Side-chain substitutions in a minibinder against a Halorubrum SCP domain

The target was an SCP domain-containing protein from Halorubrum sp. 48-1-W, and the sequence used may represent a single domain of it. Its binding site combined a helical surface, a short stretch of strand and neighbouring loops, with aromatic and aliphatic side chains set among many charged ones.

Target sequence: MTASVGAVMNRRSALVVGATALAGCLAEADRGHQPREAEAEAHELINDARTEAGVAPVDVTDALTSAAREHSRDMLAREYYSHTTPEGDDASDRAGCSAGEILHRGEAGRMKNEGGDGVWYTYRPEELAGYVVEGWTLSSRHREILEAPRWQGVGVGVAIGDDDRFFATAVFC

Starting minibinder, 67 residues: DQKEKEERHFDAMGNLILLNRIIVNLEKKLAASSSPEEFRKVLERLIKFSQKFKSLDEYIYEEFPEF

Predicted complex (target, then binder):
């Protein structure tokens, strides 16, 4: 059951090399990052983690999604990594509520693998979302926010640059 | 200096995820062990990596409160 979706898609595409070269639109359609899909997958995974912790799931809201996307895009564009913008605005300012926020950054095809000796690439939104949410649930500071019972809503924003750097933000209220 | 701290945080988070994946694999091996000797060997490794995981989480918590 492990990661079979992503692995199967990649393997099957490679197996049809001759004909798939002509249908290179499938491979080309899969070359780009899909941050909107990664956001939706992250929301599902956040709620999986919350349910496992015995707390209520959170609903996506447009306001929190816009706040999270704004922050991830700003961190990417202005090359900083912080809950606070250079102007001093924080998650509550962006969300318009007393918000909690968790952040993740990295390279969207460069993650440590199980051997401990390499970096593997992911271009699938579910793999990026999985990596991001896994980090948030494993880190006790981030998990405390993600699994806090007081939240009712969430927004996830993912920004991925041309150099595959990514920033991910989840804002809870 | 701030960029260096961000890179250390990136590496630490990646290592945290990696350690968990190792721990999960060792838990599976422990459940599948077929002899007391294998069980003991796998358990020793599981304890070692669990301690490393806990120490790394504490390090991240203390060193990177702004992230």
């Amino acid at each position: 059951m492990t990661a079979s979706v992503g692995a199967v898609m990649n393997r099957r595409s490679a197996l049809v090399v001759g004909a798939t070269a002509l249908a290179g639109c499938l491979a080309e359609a899969d070359r780009g990052h899909q941050p909107r899909e990664a956001e939706a997958e992250a929301h599902e995974l956040i709620n999986d983690a919350r349910t496992e912790a015995g707390v209520a799931p959170v609903d996506v809201t447009d306001a929190l999604t816009s706040a999270a996307r704004e922050h991830s895009r700003d961190m990417l564009a202005r090359e900083y990594y912080s809950h606070t913008t250079p102007e001093g605005d924080d998650a509550s300012d962006r969300a318009g509520c007393s918000a909690g926020e968790i952040l993740h950054r990295g390279e969207a095809g460069r993650m440590k693998n199980e051997g401990g000796d390499g970096v593997w690439y992911t271009y699938r939104p579910e793999e990026l979302a999985g990596y991001v949410v896994e980090g948030w649930t494993l880190s006790s500071r981030h998990r405390e926010i993600l699994e806090a019972p007081r939240w009712q809503g969430v927004g996830v924003g993912v920004a991925i640059g041309d150099d595959d750097r990514f920033f991910a933000t989840a804002v809870f209220c | 200096d701030q960029k260096e701290k961000e890179e250390r945080h990136f590496d630490a988070m990646g290592n945290l995820i990696l350690l968990n994946r190792i721990i999960v694999n060792l838990e599976k091996k422990l459940a599948a062990s077929s002899s007391p000797e294998e069980f003991r060997k796998v358990l020793e490794r599981l304890i070692k990596f669990s301690q490393k995981f806990k120490s790394l989480d504490e390090y991240i918590y203390e060193e990177f409160p702004e992230f």

All structures and effects on binding described here were computed, and none was measured.

In the starting model, binder helix 1 laid H9 against target Y81, F10 against target R105 and G106, and M13, L16 and I17 along the target surface from Y131 to H142. Binder R21 formed a salt bridge with target E134. From helix 2 and the terminal loop, binder D57, Y61 and F67 hydrogen bonded to target S140, R141 and H142, respectively. Each trial was made on, and compared with, the best design so far, here called the working design.

The first trial, L18A in helix 1, left predicted binding unchanged. Alanine rested against target N113 and E114 as leucine had, suggesting that the larger side chain added little beside this polar loop. The starting design was retained.

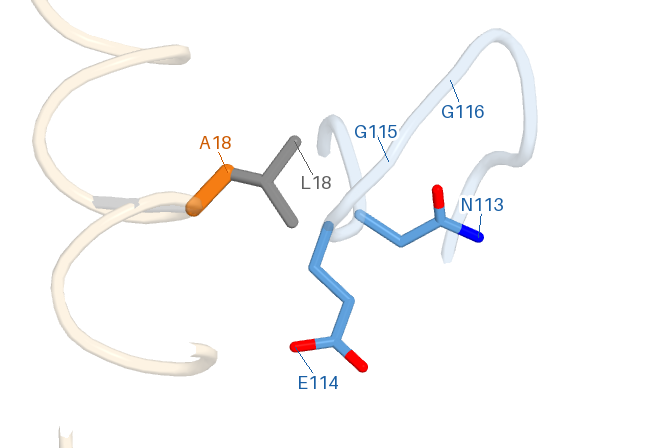
L18A beside target N113 to G116, with the old side chain in gray, the new one in orange and target residues in blue. The close-ups each come from a single predicted structure, whose polar contacts are dashed; a bond that most other predictions lack is treated as absent in the text.

The second trial combined L18A with I22T, also in helix 1, and predicted binding was greatly improved. A18 only grazed the target loop, and T22 brushed target G115 where isoleucine had brushed E114. The gains lay nearby, as binder R21 and N25 acquired hydrogen bonds to target N113 and E114, respectively. Smaller side chains may have let the helix settle against the loop. Since L18A alone had been neutral, I22T appeared to be needed, either by itself or in concert with it. Both entered the working design.

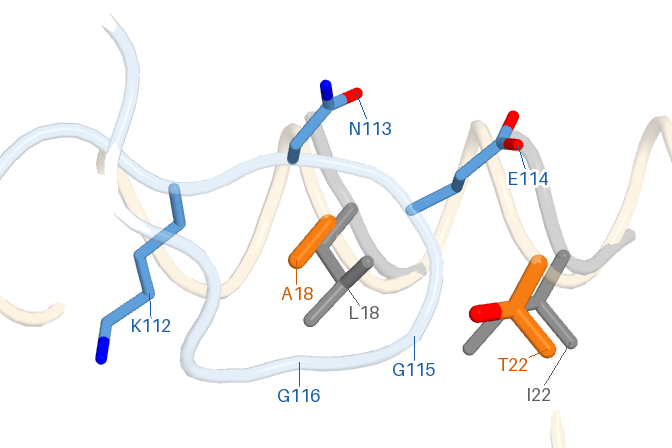
L18A and I22T with the target loop from K112 to G116.

In the third trial, F10E in helix 1 was predicted to be tolerated. The ring had lain across target R105, G106, E107 and R110, whereas glutamate stayed against R105 and G106 and formed salt bridges with target R105 and R165. Binder E6 also replaced E7 as a partner of target R105. Charge pairing apparently compensated for the lost aromatic surface, but the substitution was not kept.

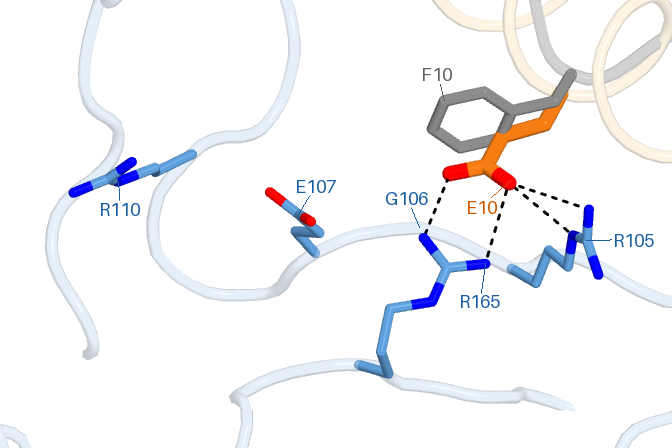
F10E among target R105, G106, E107, R110 and R165.

The fourth trial, N25K in helix 1 with F67V in the terminal loop, was predicted to impair binding severely. Lysine lost the hydrogen bond from N25 to target E114, and binder R21 lost its contacts with the same loop. Valine kept a backbone hydrogen bond to target H83 and gained one to L103, but lost that to H142 and lay against target R141 and H142 instead of Y81. Either substitution could have been responsible.

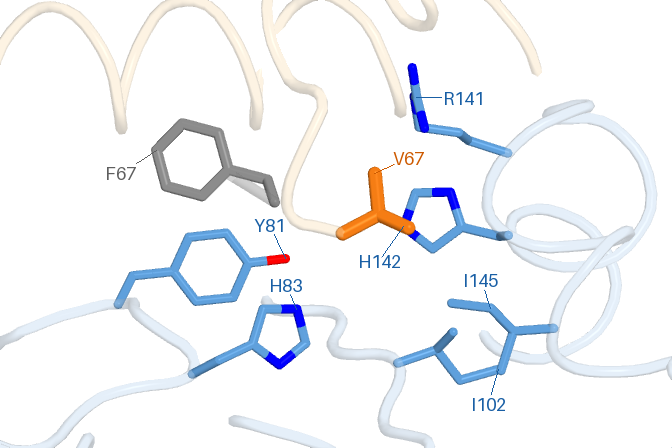
F67V with target Y81, H83, R141 and H142.

R21N in helix 1 and P65D in the terminal loop made the fifth trial far inferior by the score. Arginine had linked target N113 and E114 with E134, a span that the short, neutral asparagine would be unlikely to cover, while proline had only skimmed target R141. The variant could not be placed reliably on the target, and the effects of the two substitutions could not be separated.

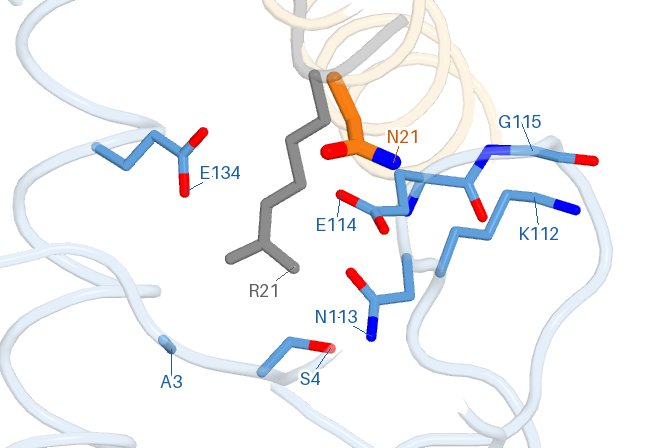
R21N laid onto the earlier design's pose, with target N113, E114 and E134.

The sixth trial introduced R21I and T22N in helix 1, and predicted binding was sharply reduced. Isoleucine lay against target W120, giving up the arginine's salt bridge to target E134 and hydrogen bond to N113. N22 lacked even the threonine's light contact with target G115. The binder shifted and its N25 lost the bond to target E114, consistent with this polar network helping to position the helix.

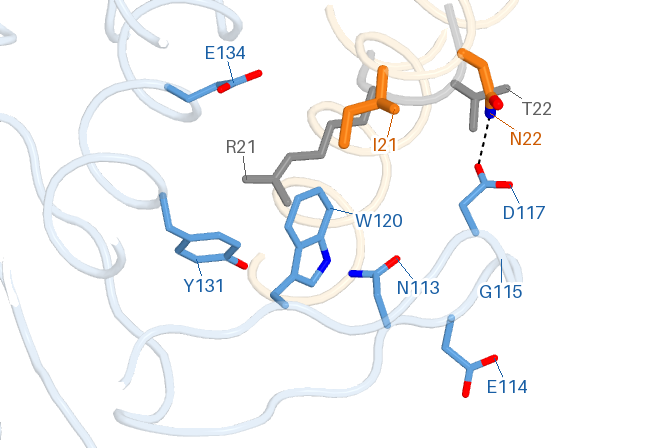
R21I and T22N near target N113, E114, G115, W120 and E134.

In the seventh trial, F53P in helix 2 together with F67Q was predicted to be highly damaging. The two rings had rested on target L138 and Y81, respectively, and no dependable model of the new complex emerged. Proline may have disrupted the helix, although loss of the terminal ring could also have contributed.

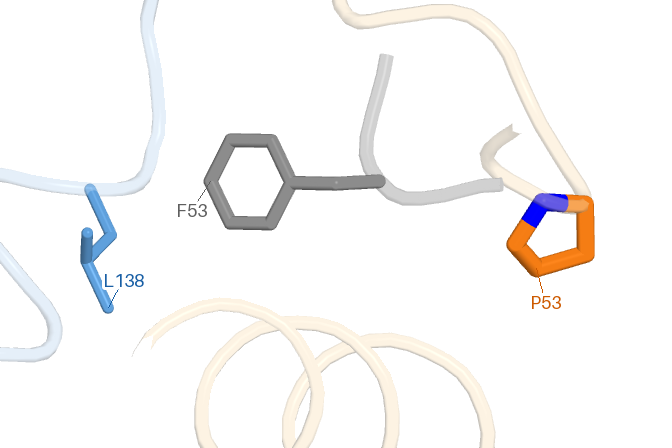
F53P superimposed on the earlier design's pose, beside target L138.

The eighth trial paired E6F with N25E in helix 1 and was far inferior by the score. Phenylalanine extended the contact with target Y81 to Y80, but E25 lost the hydrogen bond to target E114, perhaps through repulsion between the carboxylates. Binder K3 and R21 also lost hydrogen bonds to target E79 and N113, and binder F10 left target R105. A new salt bridge from binder D11 to target K112 evidently did not compensate.

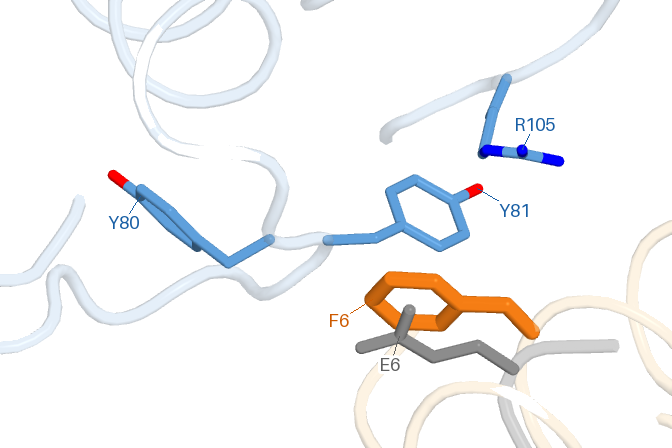
E6F with target Y80, Y81 and R105.

With G14I in helix 1, the ninth trial, predicted binding was greatly reduced. Glycine had sat just within reach of target K112 and Y131, and the variant had no trustworthy bound arrangement. A branched side chain may have crowded the interface as it was then packed.

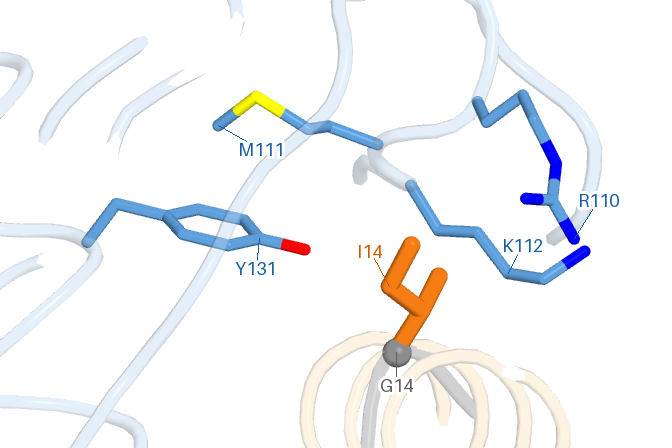
G14I laid onto the earlier design's pose, with target R110, M111, K112 and Y131.

The tenth trial, F53L in helix 2, was predicted to be advantageous. Phenylalanine had rested on target L138, whereas leucine made no persistent target contact. Elsewhere, binder T22 gained a hydrogen bond to the backbone of target G115, while binder Y61 lost one to target E144 and binder R21 packed less against target N113. These changes did not clearly explain the gain, though leucine, unlike proline, is well suited to a helix. F53L joined the working design.

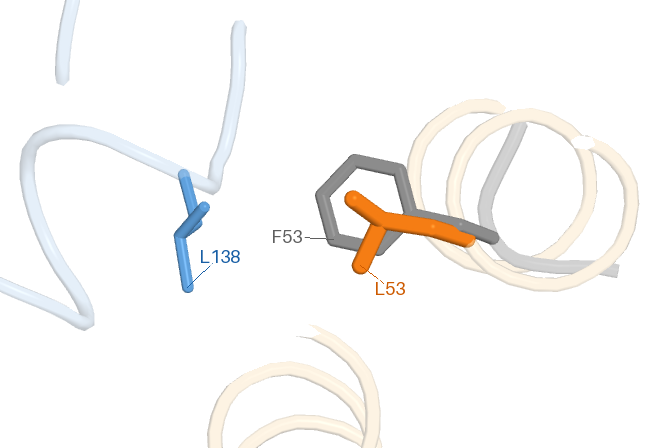
F53L beside target L138.

Predicted binding was unchanged by N15K in helix 1, the eleventh trial. Asparagine had hydrogen bonded to target K112, while lysine only brushed target E114. Binder E7 also lost its salt bridge to target R110, but new contacts, including a backbone hydrogen bond between binder A18 and target E114, may have offset the losses. N15 was retained.

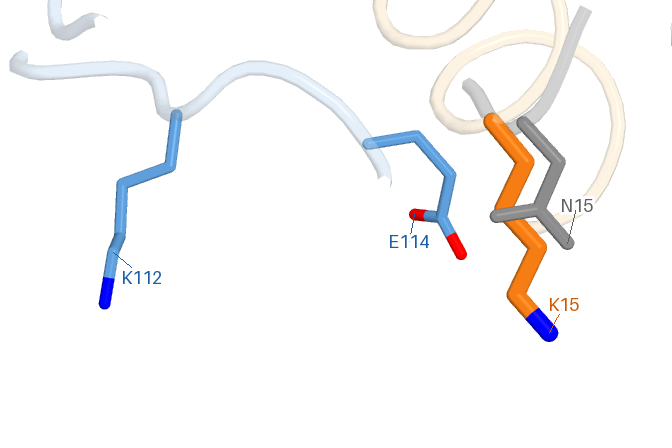
N15K with target K112 and E114.

The twelfth trial, F49Y in helix 2, was equivalent by the score. Neither ring made lasting contact with the target, so the added hydroxyl presumably had no partner there, and it was not carried forward.

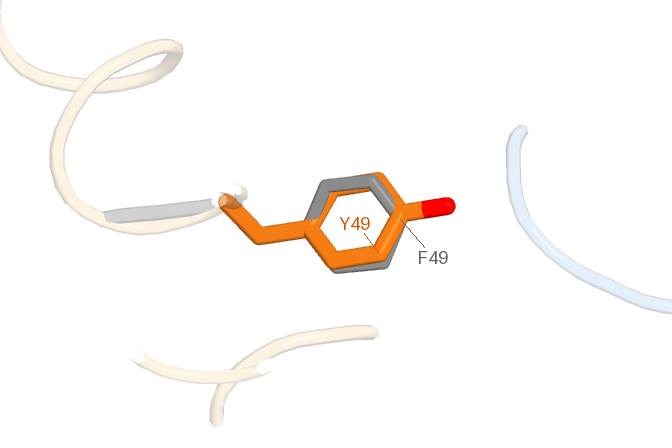
F49Y with the old binder laid onto the new pose and no target residue near enough to draw.

In the thirteenth trial, F10E and G14I together were predicted to be tolerated. E10 again exchanged ring packing for salt bridges with target R105 and R165, and I14 lightly touched target Y131. Isoleucine was therefore not excluded outright at position 14. Removing the ring one helical turn away may have let the helix accommodate it, although the working design had also gained F53L since the ninth trial. The pair was not adopted.

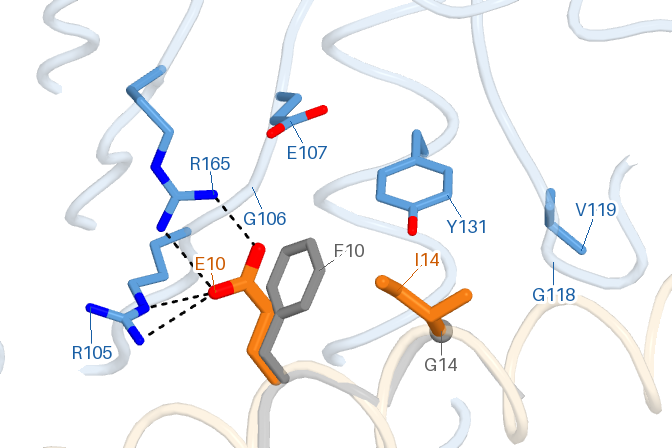
F10E and G14I with target R105, G106, Y131 and R165.

The fourteenth trial, I17L in helix 1, was predicted to impair binding. Leucine preserved the contacts with target Y131, E134 and G135 and added L138, but binder E7 lost its salt bridge to target R110 and binder F10 its contact with target E107. The same losses had been harmless with N15K, so they did not account for the result. The β-branched shape of isoleucine may simply have fitted this surface better.

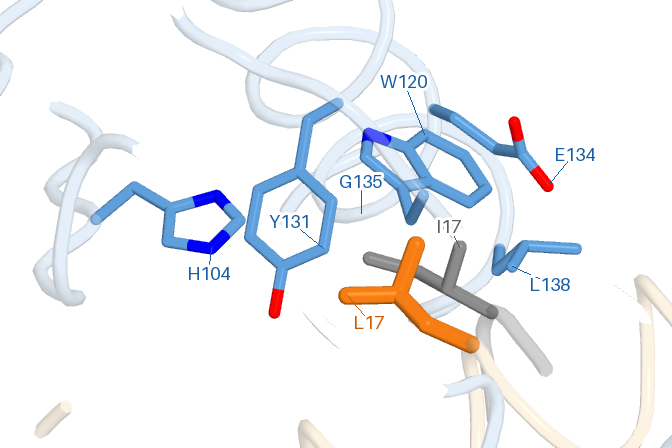
I17L against target Y131, E134, G135 and L138.

E6V in helix 1, the fifteenth trial, left predicted binding essentially unchanged. Valine sat against target Y81 and R105, which glutamate had only grazed, while binder K3 lost its hydrogen bond to the backbone of target E79. The effects seemed to cancel, and E6 remained.

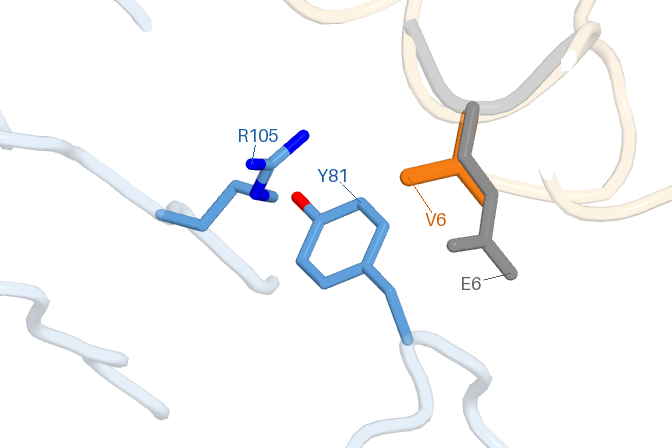
E6V beside target Y81 and R105.

The sixteenth trial, P65Q in the terminal loop, was predicted to be severely damaging. Proline's marginal contact with target R141 hardly explained why the variant could not be positioned reliably. Its rigid ring may instead have shaped the loop carrying binder F67. If so, P65D alone could have accounted for the fifth trial.

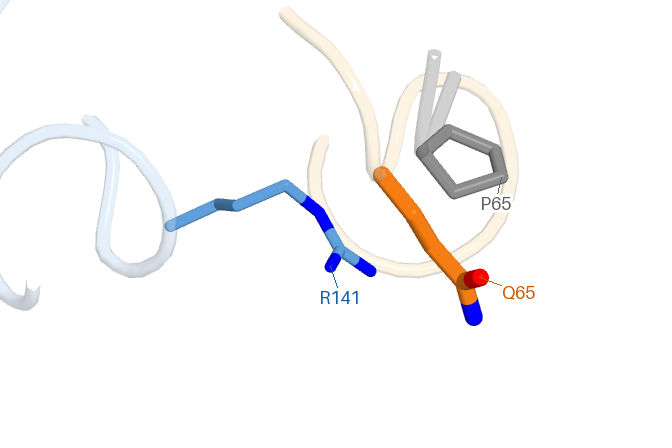
P65Q superimposed on the earlier design's pose, near target R141.

In the seventeenth trial, D57Q in helix 2 greatly reduced predicted binding. Aspartate had nestled against target S139 and S140, hydrogen bonding to both the backbone and the side chain of S140. The variant's placement was uncertain, but a longer, neutral amide probably could not reproduce that close fit.

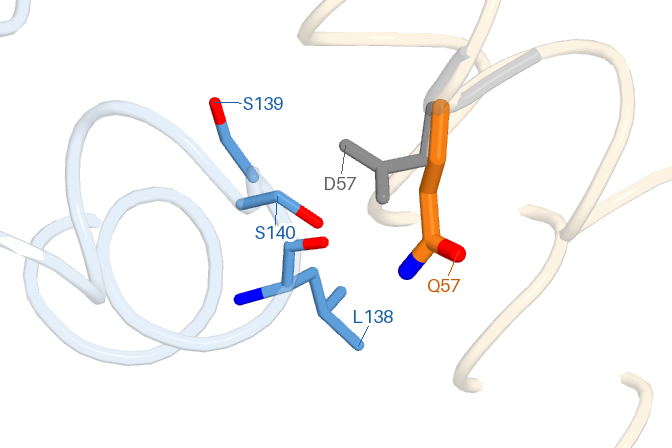
D57Q laid onto the earlier design's pose, with target L138, S139 and S140.

The eighteenth trial combined H9W and F10E in helix 1 and was level with the working design by the score. Tryptophan kept the histidine's contact with target Y81 and also reached H104. E10 again paired with target R105 and R165, while binder E7 lost its salt bridges and binder E6 gained one to target R105. The exchange brought no net benefit and was not kept.

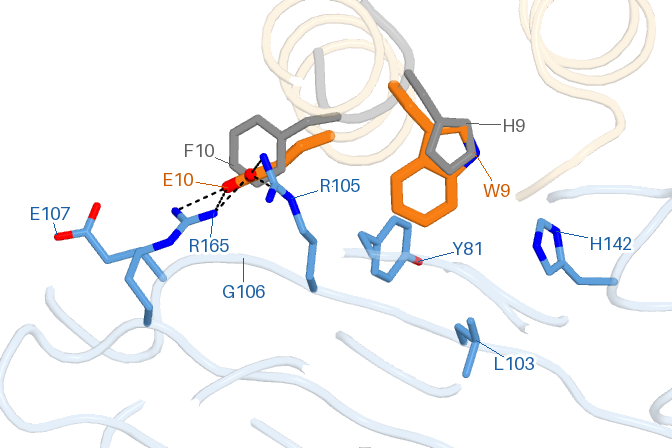
H9W and F10E with target Y81, R105, G106 and R165.

The nineteenth trial, H9W with G14I, was predicted to impair binding greatly. Histidine had rested on target Y81 and glycine had lain near target K112 and Y131, but no reliable complex was obtained with the larger residues. The outcome resembled that of G14I alone, consistent with crowding at position 14 while binder F10 remained, although a contribution from tryptophan could not be excluded.

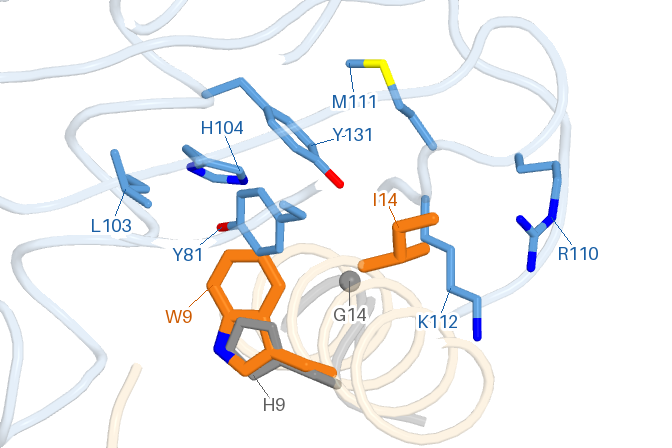
H9W and G14I laid onto the earlier design's pose, with target Y81, H104, K112 and Y131.

The best design overall was that of the tenth trial, carrying L18A, I22T and F53L. It was far superior to the starting design by the score, and its interface was predicted with confidence.

Final sequence: DQKEKEERHFDAMGNLIALNRTIVNLEKKLAASSSPEEFRKVLERLIKFSQKLKSLDEYIYEEFPEF

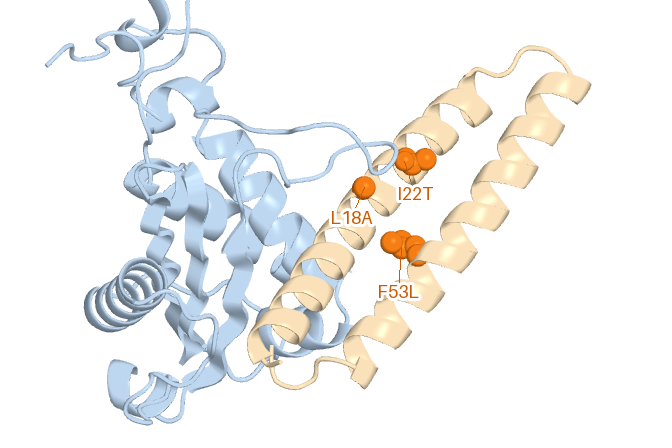
The whole final complex, with the target in pale blue, the binder in pale orange and the side chains that differ from the start as orange spheres.

The predictions favored a binder with a hydrophobic centre and polar anchors on either side. Binder M13, L16 and I17 covered the target surface from Y131 to S139, with isoleucine preferred to leucine at position 17. Beside the target loop from N113 to G115, the favored arrangement was the small pair A18 and T22, with N25 as a hydrogen-bonding partner and the long, cationic R21 also reaching target E134. Every variant that replaced binder R21, N25 or F67 fared far worse, though each carried a second substitution. Near target Y81 and S140 to H142, the predictions favored a short carboxylate at binder position 57 and proline at 65, alongside the aromatic F67 and the untested Y61. Leucine was preferred at binder position 53, despite making no lasting contact.

Binder position 10 accepted either an aromatic ring or a carboxylate against the target's arginines, and valine at 6, lysine at 15 and tyrosine at 49 were tolerated without benefit. The changes to avoid, by these predictions, were bulk at position 14 while F10 was present, proline within helix 2, replacement of D57 or P65, and disruption of the polar network around R21 and N25.